# A nanobody against a DUF91 domain-containing protein

The binder covers a largely helical surface of a DUF91 domain-containing protein from a Thermoprotei archaeon, where acidic, basic and hydrophobic side chains lie close together.

Target sequence: MYHGLKGSKVEVDVIIREGEVVAIEAESYAEEEDVDALALKTRYLERILGKRVAKAYIVAVNISKEALKRAKELGIEAISGNTVG

Starting nanobody: EVQLVESGGGLVQPGGSLRLSCAASGFPTNNYGAAWFRQAPGKEREFVAESYGRDGAIYGASVVGRFTMSRDDSKNTVYLQMNSLRAEDTAVYYCAAEGVSRSGEFVDYWGQGTLVTVSS

Co-folded model of the target and the binder:
């Protein structure tokens, strides 16, 4: 089980197609703070690119119930194999 | 609650160096965005630098090449190394960060500022 340290190394993939920016973050285990971090990193990317990020996705093998709920609250699409907790 | 406390300001001669510190607390992880802004008397607040987590920093045109951001995760502290200081760098320097509230709203946090005076 990975605790705390992995969040600081997560990378966000950016896809730009026909002027649209999409952000994608992949995790083995997504928790609520990972969802919040993606939301904040997306806003940082918007400032750097000068464009809105049309959609953000968090892709995980496992996602906690709290993270799934948080993703819905923040308009982030969650894709996972399992919901845990 | 997120709190930011700046330190390290002072009086320095042109061409000198200072390192500013921003002690952060209340973040759930070390993966957060932080920025430095400055405001000289009678002027609008100016962007200085910003970074997110361990990603590389971006800098304002007036300071690029002279200022460097870094961070120490063990102390939850973000730094601004200021080299080759000039009179026009005189300002109150503010640390800022962005967070997400419990209700899902984005919020800005600001420190109280630290004064840097560059004078011969």
């Amino acid at each position: 089980m990975y605790h705390g340290l992995k969040g600081s190394k997560v990378e966000v993939d950016v896809i730009i197609r026909e002027g649209e920016v999409v952000a994608i973050e992949a995790e083995s285990y997504a928790e609520e703070e990972d969802v919040d971090a993606l939301a904040l990193k997306t806003r940082y990317l918007e400032r750097i690119l000068g464009k809105r990020v049309a959609k953000a996705y968090i892709v995980a093998v496992n996602i906690s119930k709290e993270a799934l709920k948080r993703a819905k609250e923040l308009g982030i699409e969650a894709i996972s194999g399992n919901t845990v907790g | 609650e997120v709190q930011l406390v700046e330190s390290g300001g002072g009086l320095v001669q042109p061409g000198g160096s200072l390192r500013l510190s921003c002690a952060a607390s209340g973040f759930p992880t070390n993966n957060y965005g932080a920025a430095w802004f400055r405001q000289a008397p009678g002027k609008e607040r100016e962007f200085v630098a910003e970074s997110y987590g361990r990603d590389g920093a971006i800098y304002g045109a007036s300071v690029v090449g002279r200022f460097t951001m870094s961070r120490d995760d063990s102390k939850n502290t973000v730094y601004l190394q200021m080299n080759s200081l000039r009179a026009e760098d005189t300002a109150v320097y503010y640390c800022a960060a962005e967070g997400v509230s419990r209700s899902g709203e984005f919020v800005d946090y600001w420190g109280q500022g630290t004064l840097v005076t560059v004078s011969s």

Nothing here is measured in a lab: the structures are predicted, and each effect is called from a computed score. Numbering runs sequentially along each chain, without an antibody scheme. Every round alters the binder and is compared with the current lead, initially the starting nanobody.

## CDR2 and CDR3 against the helical face

Q: In CDR2, Tyr52 packs against the target's Leu40, Lys41 and Tyr44 and hydrogen-bonds to the Ala37 backbone. What does Y52D do?

A: The predicted effect is negative, and no reliable pose emerges. Aspartate is probably too short and polar to cover this patch as a ring does.

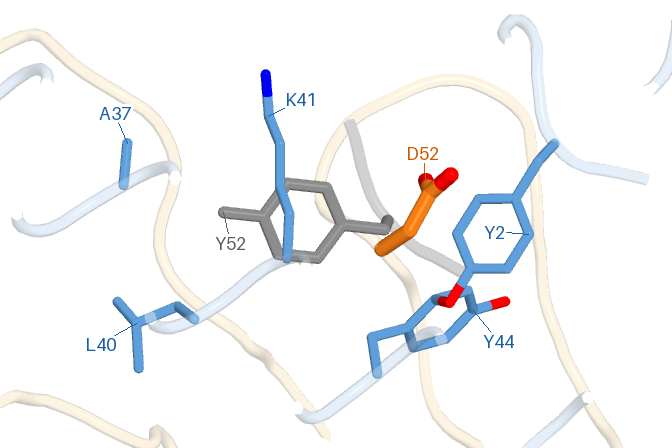
Y52D beside target Ala37, Leu40, Lys41 and Tyr44, with the old side chain gray, the new one orange and target residues blue. The close-ups each come from a single predicted structure, whose polar contacts are dashed; the text counts only contacts that most of the models share.

Q: Val100 in CDR3 rests on the target's Asp36 and Leu40. How does V100H fare?

A: It is predicted to be very damaging. The model cannot place the variant with confidence, but a larger, more polar ring may fit poorly where a compact hydrophobic group sits.

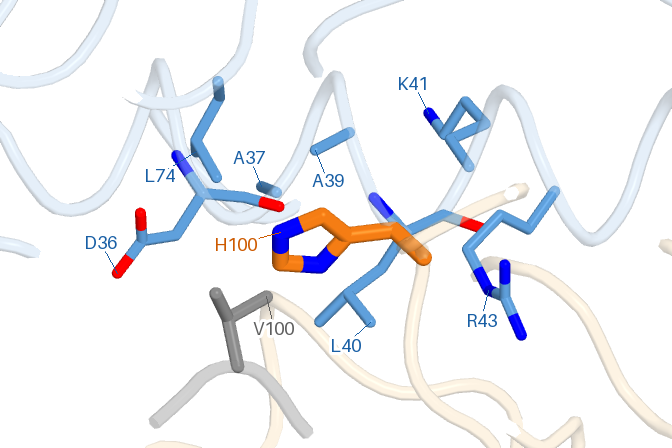
V100H laid onto the earlier pose, near target Asp36, Ala39 and Leu40.

Q: What if Y52R replaces the tyrosine lying across the target's Leu40, Lys41 and Tyr44?

A: The variant is far inferior by the score, and its pose is uncertain. Arginine gives up the aromatic ring and may bring positive charge too close to the target's Lys41.

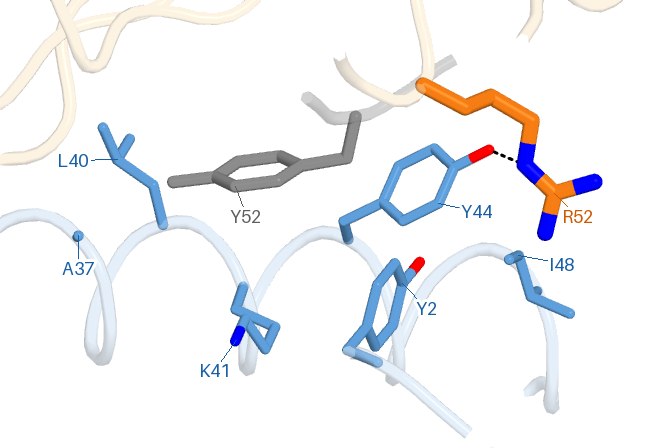
Y52R among target Ala37, Leu40, Lys41 and Tyr44.

Q: Glu98 in CDR3 forms salt bridges with the target's Arg43 and Arg47 and packs against Leu40 and Arg43. What follows from E98V?

A: It is predicted to impair binding severely, leaving no dependable pose. Valine cannot pair with either arginine, which likely accounts for much of the loss.

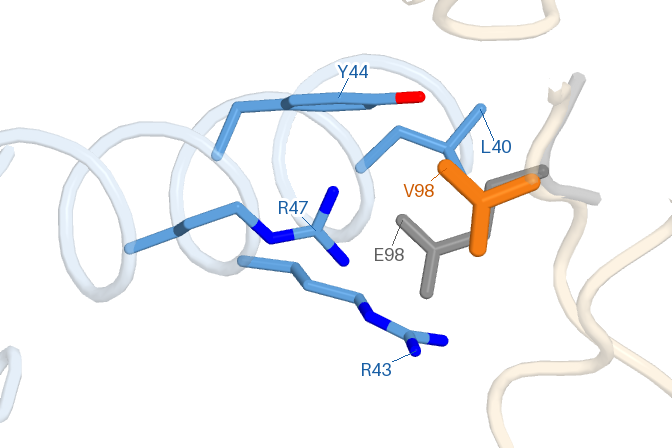
E98V with target Leu40, Arg43, Tyr44 and Arg47.

Q: How does V100Y affect the design, given that the valine contacts the target's Asp36 and Leu40?

A: The predicted effect is negative, again without a trustworthy pose. Tyrosine and histidine both fall short of valine, suggesting that this site favors a small nonpolar side chain.

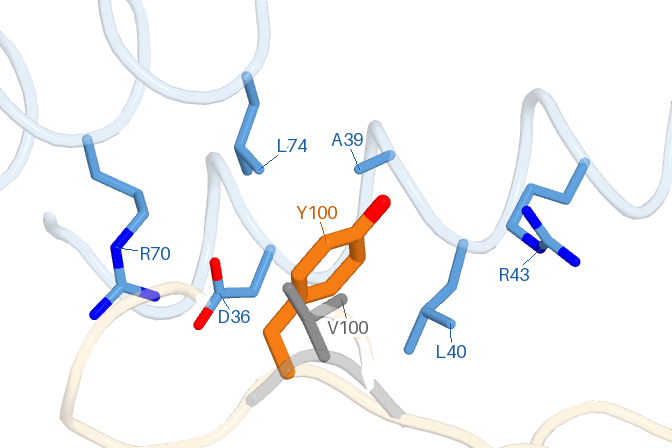
V100Y near target Asp36, Leu40, Arg70 and Leu74.

Q: Ser51 in CDR2 only grazes the target's Tyr44. What comes of S51Y?

A: It is predicted to be highly damaging, and the pose is unresolved. So faint a contact does not explain this; the bulky ring may disturb the loop that presents the binder's Glu50 and Tyr52.

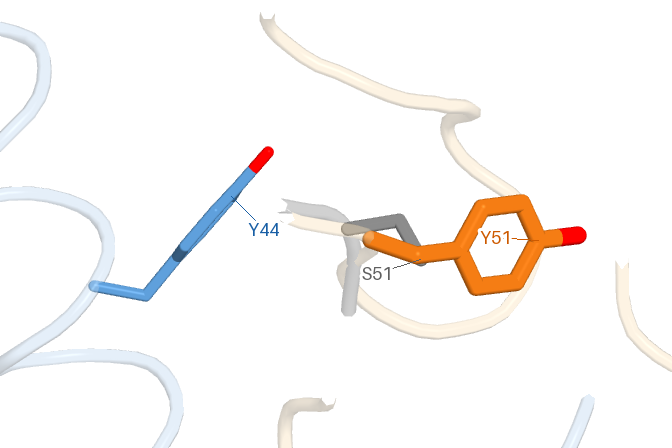
S51Y laid onto the earlier pose, beside target Tyr44.

Q: Tyr52 bonds to the target's Ala37 backbone and covers Leu40, Lys41 and Tyr44. What happens with Y52W?

A: It is predicted to improve binding and becomes the current lead. Trp52 packs against all four target residues, although the hydrogen bond disappears and the binder's Glu98 stops packing on Leu40 and Arg43. Taken with the aspartate and arginine results, this suggests that broad aromatic coverage matters more than the hydroxyl.

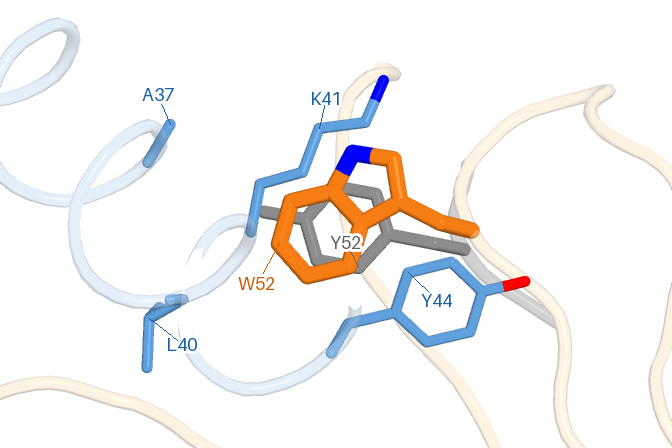
Y52W against target Ala37, Leu40, Lys41 and Tyr44.

## CDR1 and the neighboring loops

Q: Pro28 contacts the target's Glu33, Val100 now meets Asp36, Leu40 and Leu74, and Phe106 lies against Ala39, Leu40 and Arg43. How do P28N, V100Y and F106D perform together?

A: The combination is far inferior by the score and yields no convincing pose. V100Y is already unfavorable alone, and F106D removes a packing ring, but their shares of the loss cannot be separated from that of P28N.

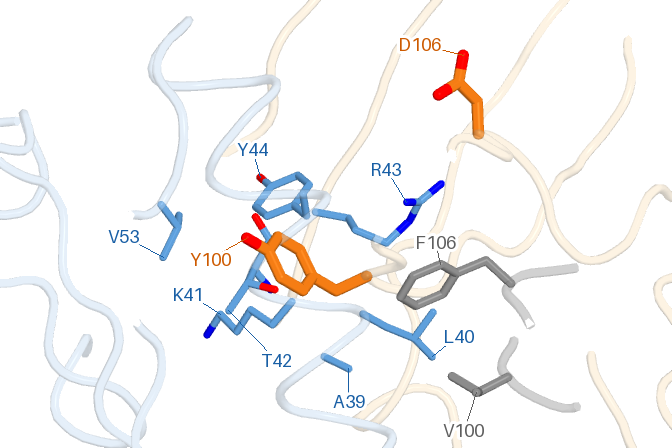
V100Y and F106D laid onto the earlier pose, near target Ala39, Leu40 and Arg43.

Q: The binder's Gly33, in CDR1, has no consistent contact with the target. What does G33I change?

A: It is predicted to be tolerated, scoring about the same, and the current lead stands. Ile33 reaches the target's Leu40 and Tyr44, and the pose shifts. The binder's Asn31, Glu50 and Glu98 gain packing on Ala37, Arg47 and Arg43 respectively, while Pro28 leaves the target's Glu33. These added contacts bring no clear net gain.

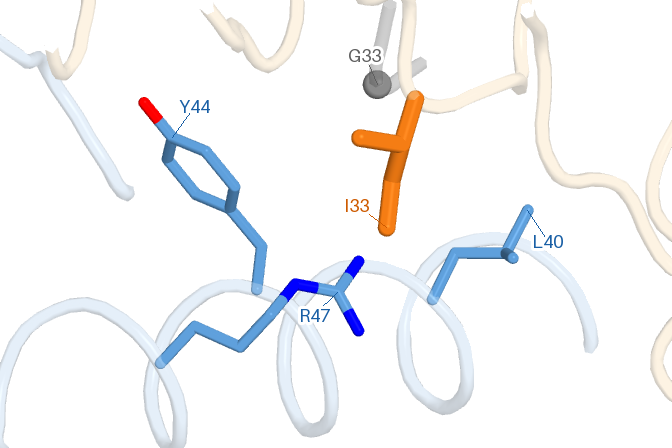
G33I with target Leu40, Tyr44 and Arg47.

Q: In the current lead, Thr29 and Gly33 make no stable target contacts, while Phe106 packs against the target's Ala39, Leu40 and Arg43. What do T29K, G33I and F106Y do together?

A: The set is predicted to be advantageous, and all three carry forward. Lys29 packs on the target's Glu33, Ile33 on Leu40 and Tyr44, and Tyr106 adds Leu74 to the earlier ring's partners.

As the pose shifts, the binder's Asn31 bonds to the Glu33 backbone and meets Ala37, and Ile58 reaches Arg47. Pro28 loses its packing on Glu33, and Ser101 its backbone hydrogen bond to the target's Arg70. Lysine plausibly suits this acidic edge and tyrosine extends the packing, but no single substitution can take the credit.

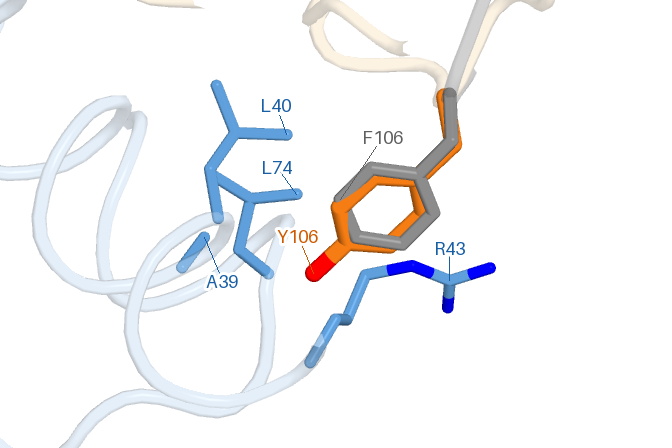
F106Y beside target Ala39, Leu40, Arg43 and Leu74.

Q: Gly99 in CDR3 just brushes the target's Leu40. What is the effect of G99T?

A: The predicted effect is neutral, so glycine stays. Threonine makes similarly marginal contact, and the binder's Tyr106 loses its packing on Leu74. The added side chain seems to offer the interface little.

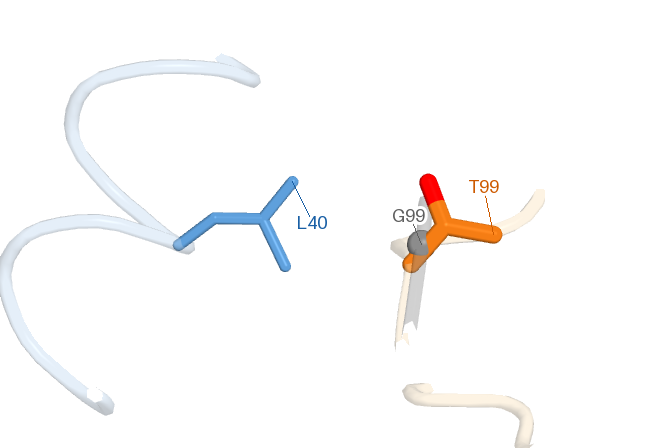
G99T next to target Leu40.

Q: Pro28 skims the target's Glu33, Lys29 packs against it, and Trp52 covers Ala37, Leu40, Lys41 and Tyr44. How do P28T, K29S and W52Y compare?

A: Together they are inferior by the score. Thr28 has no lasting contact, Ser29 hardly reaches Glu33, and the binder's Asn31 loses its hydrogen bond there. Tyr52 regains the bond to Ala37, and the binder's Glu50 and Gly56 gain backbone hydrogen bonds with Tyr44. Reduced CDR1 contact and the smaller ring may outweigh those additions, though their effects are not isolated here.

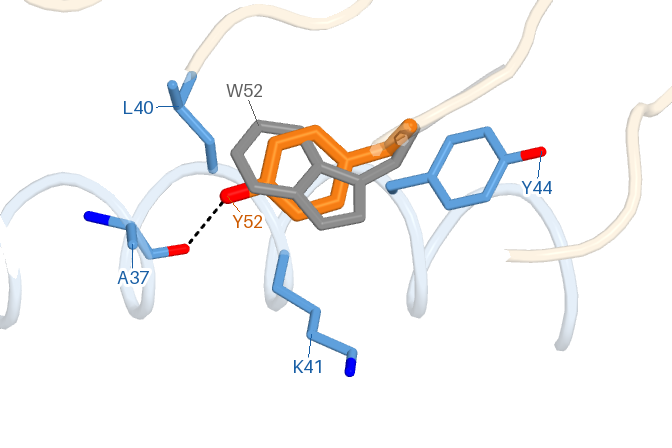
W52Y against target Ala37, Leu40, Lys41 and Tyr44.

## Around the target's Arg43, Tyr44 and Arg47

Q: Tyr106 in CDR3 spans the target's Ala39, Leu40, Arg43 and Leu74. What results from Y106H?

A: It is predicted to impair binding. His106 packs against and hydrogen-bonds to Arg43 but loses the other partners, and the binder's Glu98 stops packing on Arg43. The new polar contact apparently cannot replace the hydrophobic coverage of a larger ring.

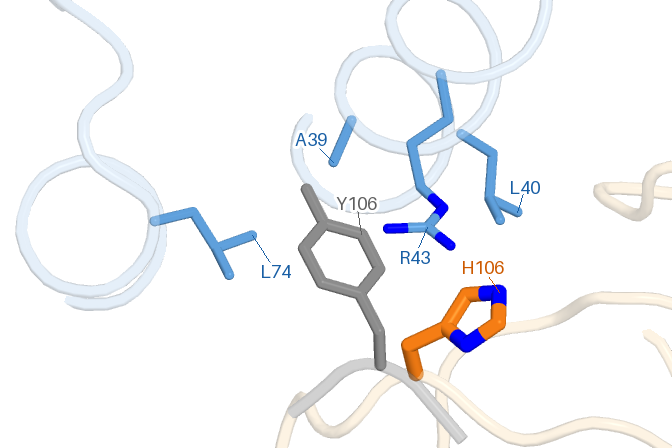
Y106H with target Ala39, Leu40, Arg43 and Leu74.

Q: Glu50 packs on the target's Tyr44 and Arg47 and forms a salt bridge with the latter. Ser101 lightly touches Arg70, and Tyr106 covers Ala39, Leu40, Arg43 and Leu74. What about E50K, S101E and Y106R together?

A: The predicted effect is strongly negative, with no credible pose. Lys50 and Arg106 would put positive charges near the target's Arg47 and Arg43, so repulsion is a plausible cause, although none of these substitutions is tested alone.

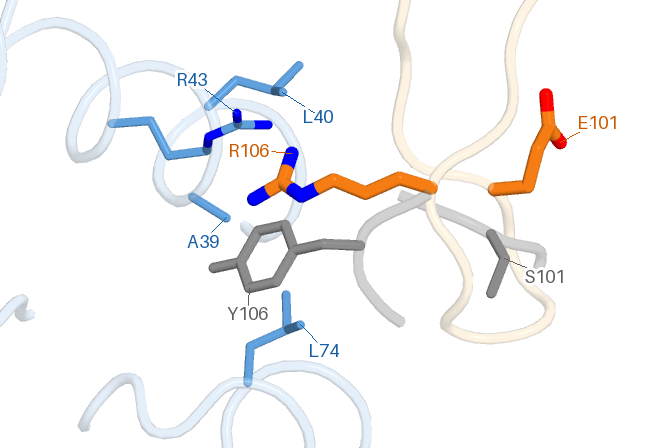
Y106R and S101E, shown with target Ala39, Leu40, Arg43 and Leu74.

Q: Glu98 packs on the target's Arg43 and pairs its charge with both Arg43 and Arg47. How does E98I turn out?

A: It is predicted to be damaging. Ile98 loses both salt bridges and only grazes Leu40. The binder's Tyr106 gives up Leu74 while bonding to the Ala39 backbone, and Ser101 recovers its backbone bond to Arg70. As with valine, the likely problem is the missing negative charge.

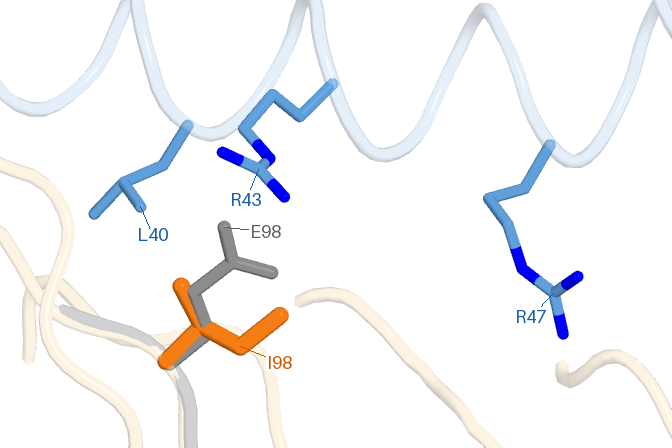
E98I near target Leu40, Arg43 and Arg47.

Q: Ser51 still makes only faint contact with the target's Tyr44. What does S51T do?

A: It is superior by the score and becomes the current lead. Thr51 touches Tyr44 just as lightly, and the binder's Glu98 loses its packing on Arg43, so the contacts do not explain the gain. A small branched residue may steady CDR2 where tyrosine would crowd it.

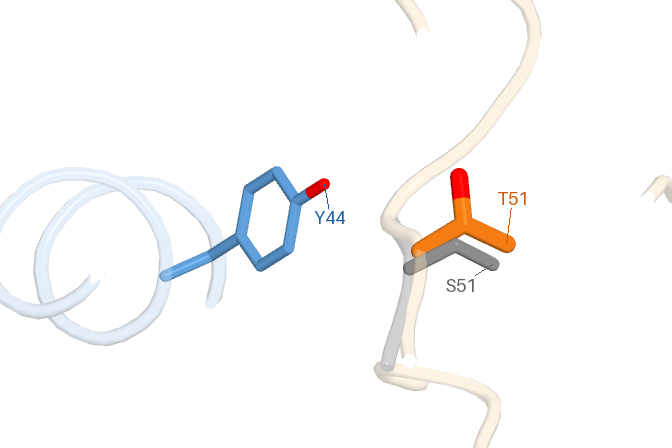
S51T beside target Tyr44.

## What this target wants from a binder

The best design overall carries T29K, G33I, S51T, Y52W and F106Y. It is far superior to the start by the score, and its interface is predicted with confidence.

Final nanobody: EVQLVESGGGLVQPGGSLRLSCAASGFPKNNYIAAWFRQAPGKEREFVAETWGRDGAIYGASVVGRFTMSRDDSKNTVYLQMNSLRAEDTAVYYCAAEGVSRSGEYVDYWGQGTLVTVSS

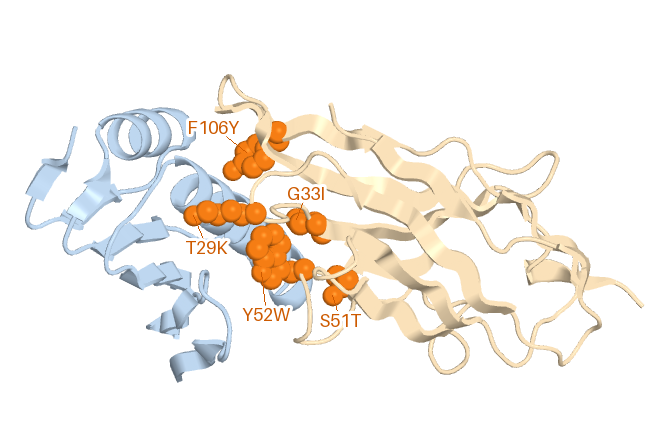
The whole final complex, with the target pale blue, the binder pale orange and side chains that differ from the start as orange spheres.

The predictions favor hydrophobic coverage around the target's Leu40 and Tyr44. On the binder, that means tryptophan at 52, compact valine at 100, and an aromatic ring at 106, where tyrosine also reaches the target's Leu74. The binder's Ile33 and Ile58 add packing, though Ile33 is neutral alone. Position 51 does best with a small residue, threonine among those tried.

Around this patch, the predictions favor complementary charge. The binder's Glu98 pairs with Arg43 and Arg47, and its Glu50 with Arg47. Its Lys29 packs on the target's Glu33 and, in the final model, forms a salt bridge with Asp34. Hydrogen bonds involving backbone atoms link the binder's Asn31, Gly56 and Arg102 to the target's Glu33, Tyr44 and Arg70 respectively.

The predictions disfavor charged residues at binder position 52, rings at 51 or 100, hydrophobic replacements for Glu98, and histidine at 106. Positive charge facing the target's arginines also looks unfavorable, though that evidence comes only from combined substitutions.